# A nanobody against a lactoylglutathione lyase relative, change by change

The starting design is a 115-residue nanobody that rests both its CDR loops and its framework against the target, a bacterial protein predicted to be an enzyme related to lactoylglutathione lyase. All structures and binding effects here come from calculation, not experiment.

Target: MVLLPQLNQHGDVKMSAEIPLVWSEIPVADMARAKRFYQEVLGLHCSEDPMPECEYVSVSRTSGDTACFGLIKHPQMAPSMTASVVYLHLGDKLGTTIGQLEAQGVQILLPPMPIKKGECGYCAQIADSEGNRLGLWAMQL

Starting nanobody: QVQLQESGGGLVQAGGSLRLSCAASGSIASIYYRTWYRQAPGKQREWVATMNSEGETAYASSVEGRFTLSRDNAKNTVYLQMNSLKPEDTAVYYCNLNQDNKQYWGQGTQVTVSS

Predicted structure:
Amino acid sequence: MVLLPQLNQHGDVKMSAEIPLVWSEIPVADMARAKRFYQEVLGLHCSEDPMPECEYVSVSRTSGDTACFGLIKHPQMAPSMTASVVYLHLGDKLGTTIGQLEAQGVQILLPPMPIKKGECGYCAQIADSEGNRLGLWAMQL
Amino acid sequence: QVQLQESGGGLVQAGGSLRLSCAASGSIASIYYRTWYRQAPGKQREWVATMNSEGETAYASSVEGRFTLSRDNAKNTVYLQMNSLKPEDTAVYYCNLNQDNKQYWGQGTQVTVSS
Repeated sequence: MVLLPQLNQHGDVKMSAEIPLVWSEIPVADMARAKRFYQEVLGLHCSEDPMPECEYVSVSRTSGDTACFGLIKHPQMAPSMTASVVYLHLGDKLGTTIGQLEAQGVQILLPPMPIKKGECGYCAQIADSEGNRLGLWAMQL
Repeated sequence: QVQLQESGGGLVQAGGSLRLSCAASGSIASIYYRTWYRQAPGKQREWVATMNSEGETAYASSVEGRFTLSRDNAKNTVYLQMNSLKPEDTAVYYCNLNQDNKQYWGQGTQVTVSS
């Protein structure tokens, strides 16, 4: 289906059978701007995925990793601060990550706070370049 | 809509203490986050500590055990008690308030720790 992830037809994409979440799609308004944000600010790897009816980019941690989610530009999908929040694990220390992002001008929507007194790590939320609310998580600050 | 006023910065010798204050005025929401950041010359700004509206706190590993957040709700003021100060704590300290998807910033206060 058009809104489903575009999997590598050579079969190296793994979906975890241990959890029900298979894929996430983050809507974007400007794909070039979004790719700069996700690659240059968040440090992720983006691969363009040609599609007949939308612009699509698959995102992975590095060029050698399996893709984890997609960026999609489609007229029926708009960025939002009030929809589902996708959480990303960018670095091992969330406080360091948040400080670096703030220094680059990223809007911090929720600063780092413990989950269950730190037993489940720490979370924060930021705005991406497109106006989505994006979660960040790490086991340490 | 919200203004933050910082105070308490200054020059102190290593091993000393300072207490920073950040008073908030204006319309304060029931759910908010009060944060200190700092930026040393030639370095990236870094997150230091946060307190939420319920009084839960989180600290960067570089300051945990030495810095303590506290608050006076009647004055809408958050304090950062900084003990056992080191030269590497030298920075401009900024207070920040997050509420209703907006951030508010103080102008910064200089802390200088001499060896």

Numbering runs sequentially along each chain, with no antibody scheme. The nanobody's Tyr33 (CDR1), Thr50 and Asn52 (both CDR2) cover a nonpolar stretch of the target from Leu110 to Met113. In CDR3, Asn98 hydrogen-bonds to the backbone of target Ile108, while Asn101 bonds to target Gln107 and Arg133. From the framework, Tyr37, Arg45 and Trp105 gather around the target's helical Glu102, and Trp47 lies on target Gly95, Pro112 and Leu141.

Each variant is built on the baseline, the best design up to that point. All changes are in the nanobody.

## CDR1 and CDR2 around target Pro111 and Met113

With T50I/A58D, predicted affinity decreases sharply. Thr50 sits against target Pro111 and Met113, and Ala58 just grazes Pro112, Pro114 and Leu141. The variant has no reliable pose, so its new contacts are unknown. Extra bulk at 50 or a charge beside nonpolar residues at 58 could be responsible.

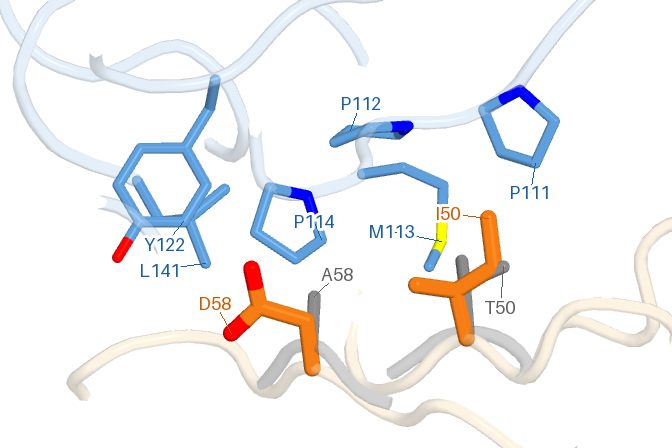
T50I/A58D overlaid on the baseline pose near target Pro111 to Pro114, Tyr122 and Leu141, with old side chains gray, new ones orange and target residues blue. Dashes in these pictures mark polar contacts in a single prediction; only those that persist from model to model count as bonds in the text.

Y33E/Y59R also underperforms badly in silico, with no dependable pose. Tyr33 covers target Leu110, Pro111 and Met113, whereas Tyr59 only brushes Leu141. Trading a ring for a carboxylate on that greasy patch looks costly, but the two changes cannot be separated.

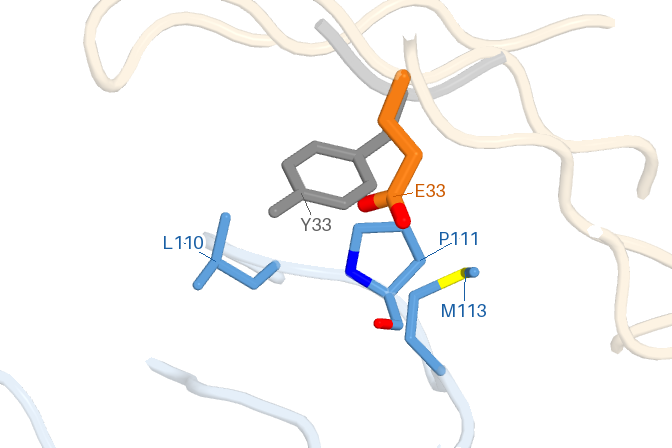
Y33E overlaid on the baseline pose beside target Leu110, Pro111 and Met113.

T50Y on its own brings a large decrease in predicted affinity. No convincing placement emerges, which suggests that the space threonine fills against target Pro111 and Met113 cannot take an aromatic ring.

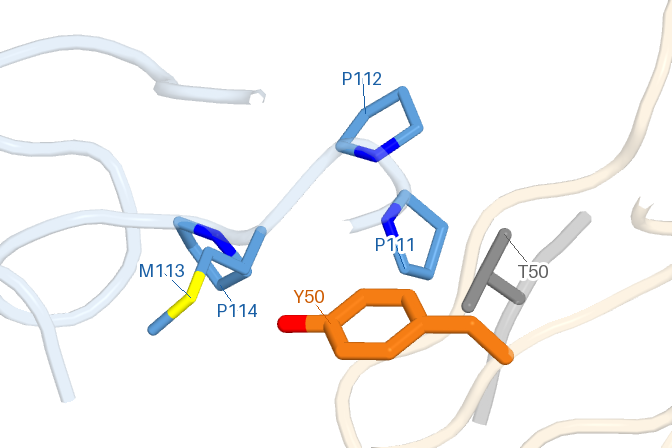
T50Y beside target Pro111, Pro112, Met113 and Pro114.

For Y33I/Y59V, predicted affinity again decreases steeply, and the pose is uncertain. Isoleucine is nonpolar, but may not span target Leu110, Pro111 and Met113 as the flat tyrosine does. Valine at 59, where tyrosine hardly reaches the target, could also contribute.

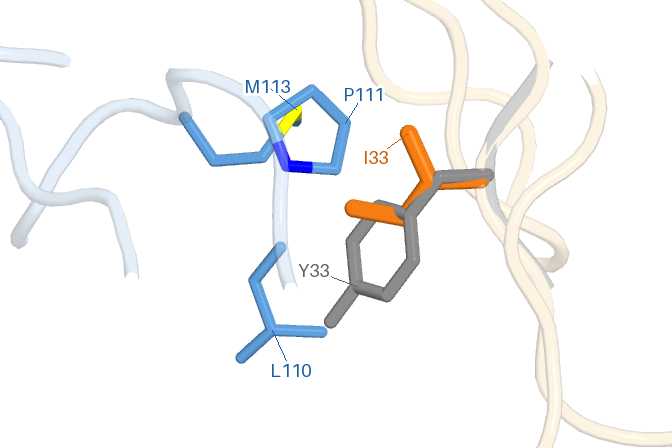
Y33I overlaid on the baseline pose next to target Leu110, Pro111 and Met113.

R34M outperforms the starting design in silico and becomes the baseline. Neither arginine nor methionine at this CDR1 position touches the target consistently, but the nanobody's Glu56 now settles onto target Met113 and Pro114. The effect is presumably indirect, perhaps through how the neighboring loops sit.

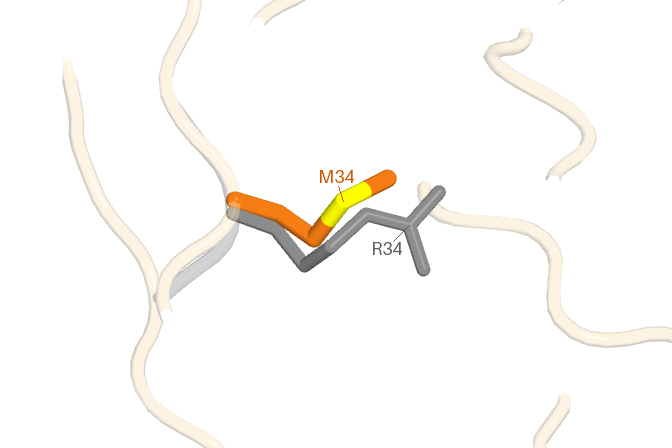
R34M, with no target residue near enough to be drawn.

T50G decreases predicted affinity heavily. Glycine gives up the contact with target Pro111 and scarcely reaches Met113, and the nanobody's Glu56 loses Met113 too. Since both tyrosine and glycine fare poorly alone, position 50 seems to need a small side chain that still fills the gap.

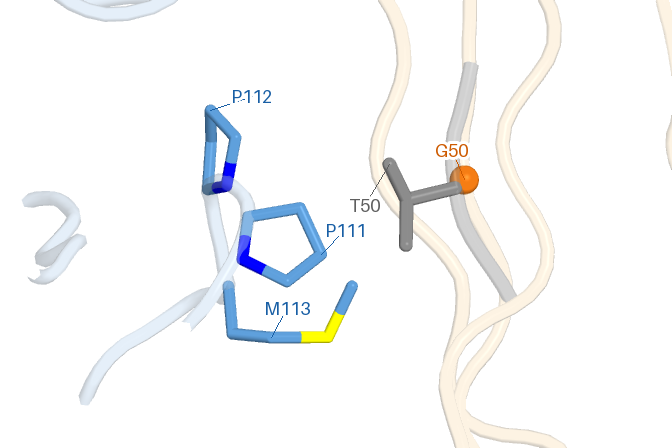
T50G near target Pro111, Pro112 and Met113.

Y33F/E56F falls far short of the baseline in silico and cannot be placed with confidence. Phe33 keeps the ring that covers target Leu110, Pro111 and Met113 but drops the hydroxyl. Phe56 introduces a bulky ring where glutamate lies on Met113 and Pro114. Either could be the problem.

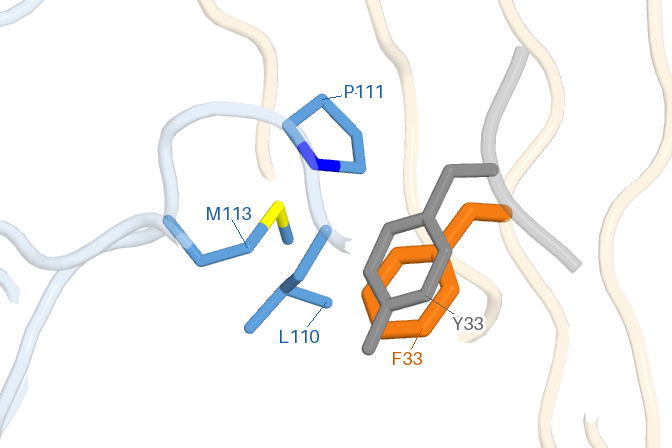
Y33F beside target Leu110, Pro111 and Met113.

## CDR3 facing target Arg133

Predicted affinity decreases greatly with N101M. In the baseline, Asn101 hydrogen-bonds to target Arg133, bonds through its backbone to Gln107 and rests on Leu109. The variant yields no trustworthy pose, and methionine is a poor hydrogen-bond partner for arginine, which is a likely reason.

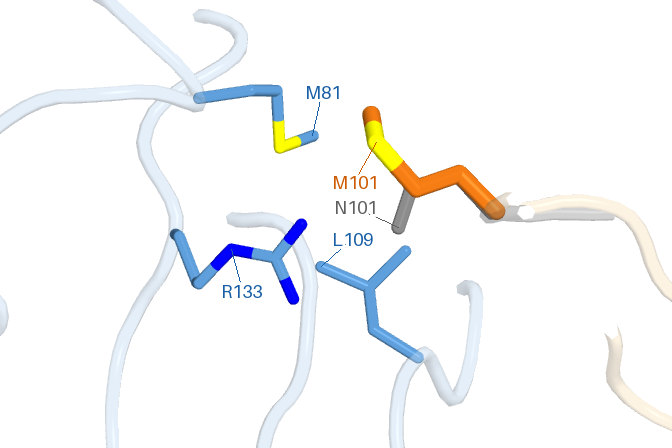
N101M overlaid on the baseline pose near target Met81, Leu109 and Arg133.

With N101D, predicted affinity increases, and the change joins R34M in the baseline. Aspartate keeps the contacts with target Gln107 and Leu109 and turns the hydrogen bond to Arg133 into a salt bridge. It has nearly the same shape as asparagine, so the added charge is the probable source of the gain. The nanobody's Ala58 also comes to rest on target Leu141.

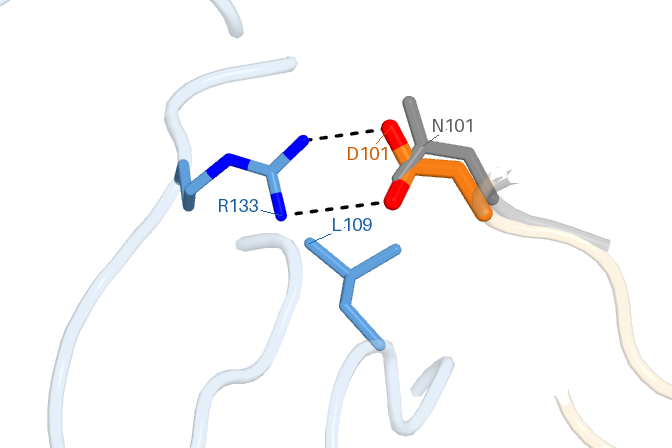
N101D facing target Leu109 and Arg133.

## The far end of CDR2

A58T underperforms in silico. Where alanine leans only on target Leu141, threonine also meets Met113, Pro114 and Tyr122 and hydrogen-bonds to the backbone of Pro112. Those extra contacts do not explain the loss. The larger, branched side chain may crowd the site, and a busier interface is not necessarily a better one.

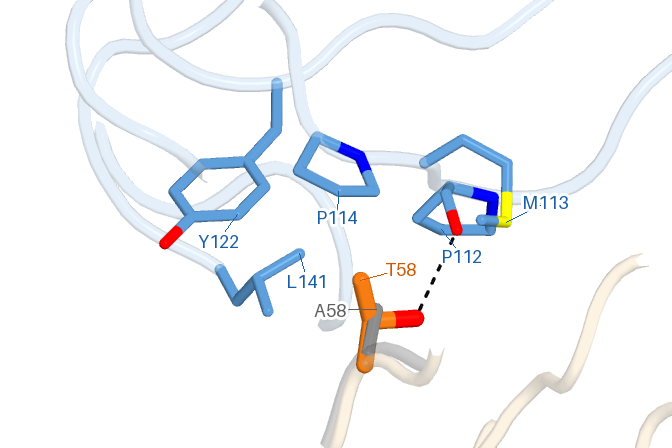
A58T among target Pro112, Met113, Pro114, Tyr122 and Leu141.

T57D leaves predicted affinity essentially unchanged and is not carried forward. Both side chains merely skim target Met113 and Pro114, so the new charge probably stays in solvent.

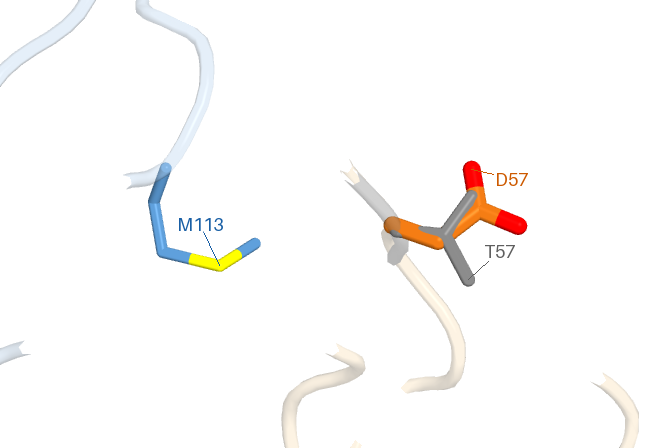
T57D near target Met113.

## CDR3 along the target loop, with CDR2 alongside

N98H causes a steep decrease in predicted affinity. Histidine keeps asparagine's hydrogen bond to the backbone of target Ile108 and its contact with Pro111, and additionally presses against Ile108. No lost contact at this position accounts for the result, though the ring may fit awkwardly so close to the target's main chain.

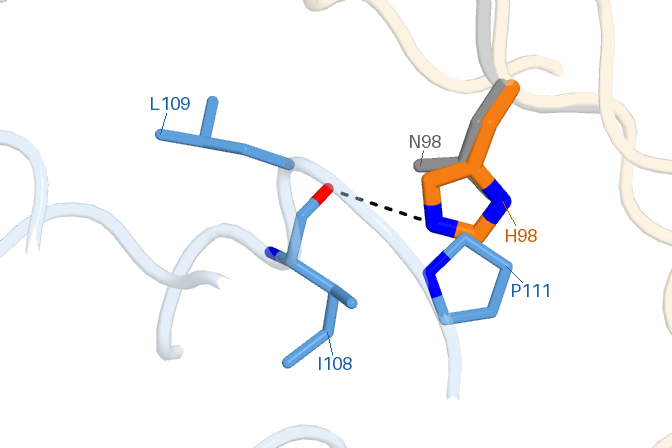
N98H beside target Ile108, Leu109 and Pro111.

Y59F/D101N underperforms the baseline in silico. Phe59 is as marginal a neighbor of target Leu141 as tyrosine is. Asn101 reduces the salt bridge with target Arg133 to a hydrogen bond and loses Leu109. Because N101D helps on its own, undoing it is the likelier cause.

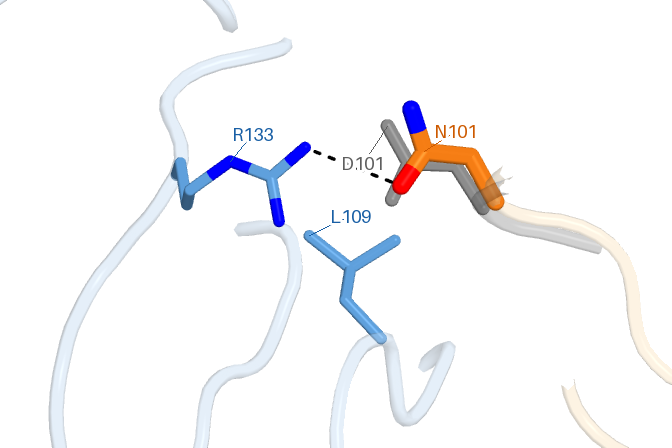
D101N next to target Leu109 and Arg133.

## CDR1 and CDR2 from target Pro111 to Pro114

T35S/E56T increases predicted affinity, and both changes enter the baseline. Ser35 only grazes target Pro111, as threonine does, and Thr56 lies on Met113 and Pro114 just as glutamate does. With the same partners before and after, the contacts offer no explanation. A compact, uncharged residue at 56 may suit that nonpolar surface better, but neither change is tested alone.

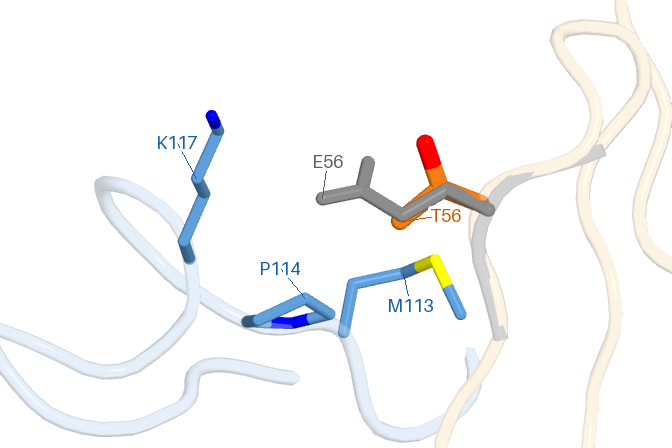
E56T near target Met113, Pro114 and Lys117.

A58V/D101L underperforms by a wide margin in silico. Ala58, which in this baseline rests on target Met113, gives way to a valine touching Pro114, Tyr122 and Leu141. Leu101 retains target Gln107 and Leu109 but forfeits the salt bridge with Arg133. Both changes echo earlier losses, a larger residue at 58 and a nonpolar one at 101, so both may contribute.

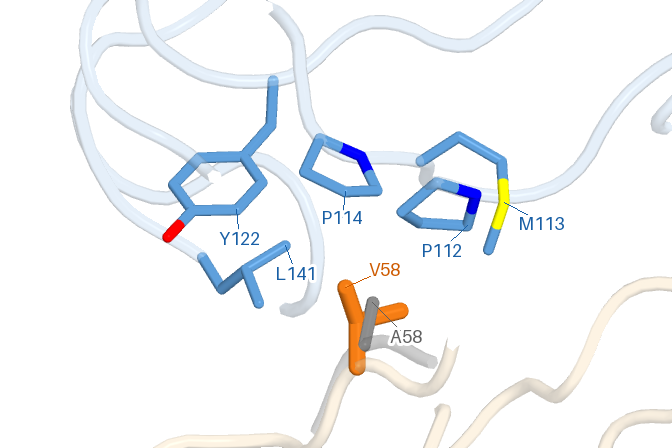
A58V among target Pro112, Met113, Pro114, Tyr122 and Leu141.

## The assembled interface

The best design overall carries R34M/T35S/E56T/N101D. It far outperforms the starting design in silico, and its interface is modelled with confidence.

Final nanobody: QVQLQESGGGLVQAGGSLRLSCAASGSIASIYYMSWYRQAPGKQREWVATMNSEGTTAYASSVEGRFTLSRDNAKNTVYLQMNSLKPEDTAVYYCNLNQDDKQYWGQGTQVTVSS

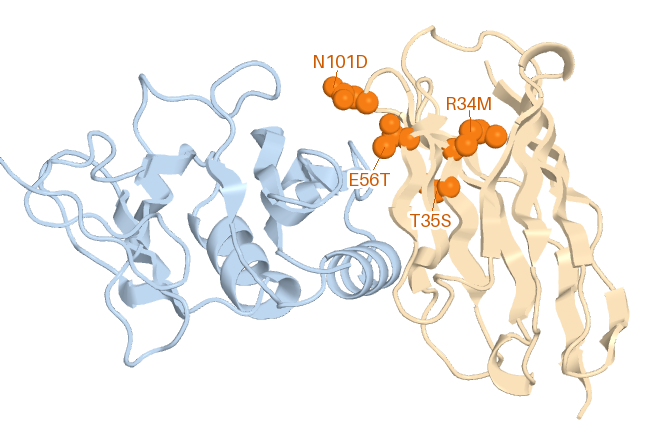
The whole final complex, with the target in pale blue, the nanobody in pale orange and the side chains that differ from the start as orange spheres.

## What this target wants from a binder

The predictions favor a close fit over the target's nonpolar stretch from Leu110 to Pro114, supplied by the nanobody's Tyr33, Thr50, Asn52, Thr56 and Ala58. Threonine is the preferred size at 50, and alanine beats threonine at 58. Tyrosine is the safest choice at 33, although every replacement there comes with a second change. Met34 helps without a steady target contact, while Ser35 and Thr56 are supported only as a pair.

In CDR3, they favor a short acidic side chain at 101 to pair with target Arg133, and asparagine over histidine at 98, against the backbone of target Ile108. The framework contacts persist in the final model, with the nanobody's Arg45 salt-bridged to target Glu102, Tyr37 and Trp105 beside it, and Trp47 on target Gly95, Pro112 and Leu141. None of these framework residues is varied, so their individual worth is unknown.

On this computed evidence, avoid a ring or glycine at 50, larger side chains at 58 and 98, and nonpolar residues at 101, even when a change appears to add contacts.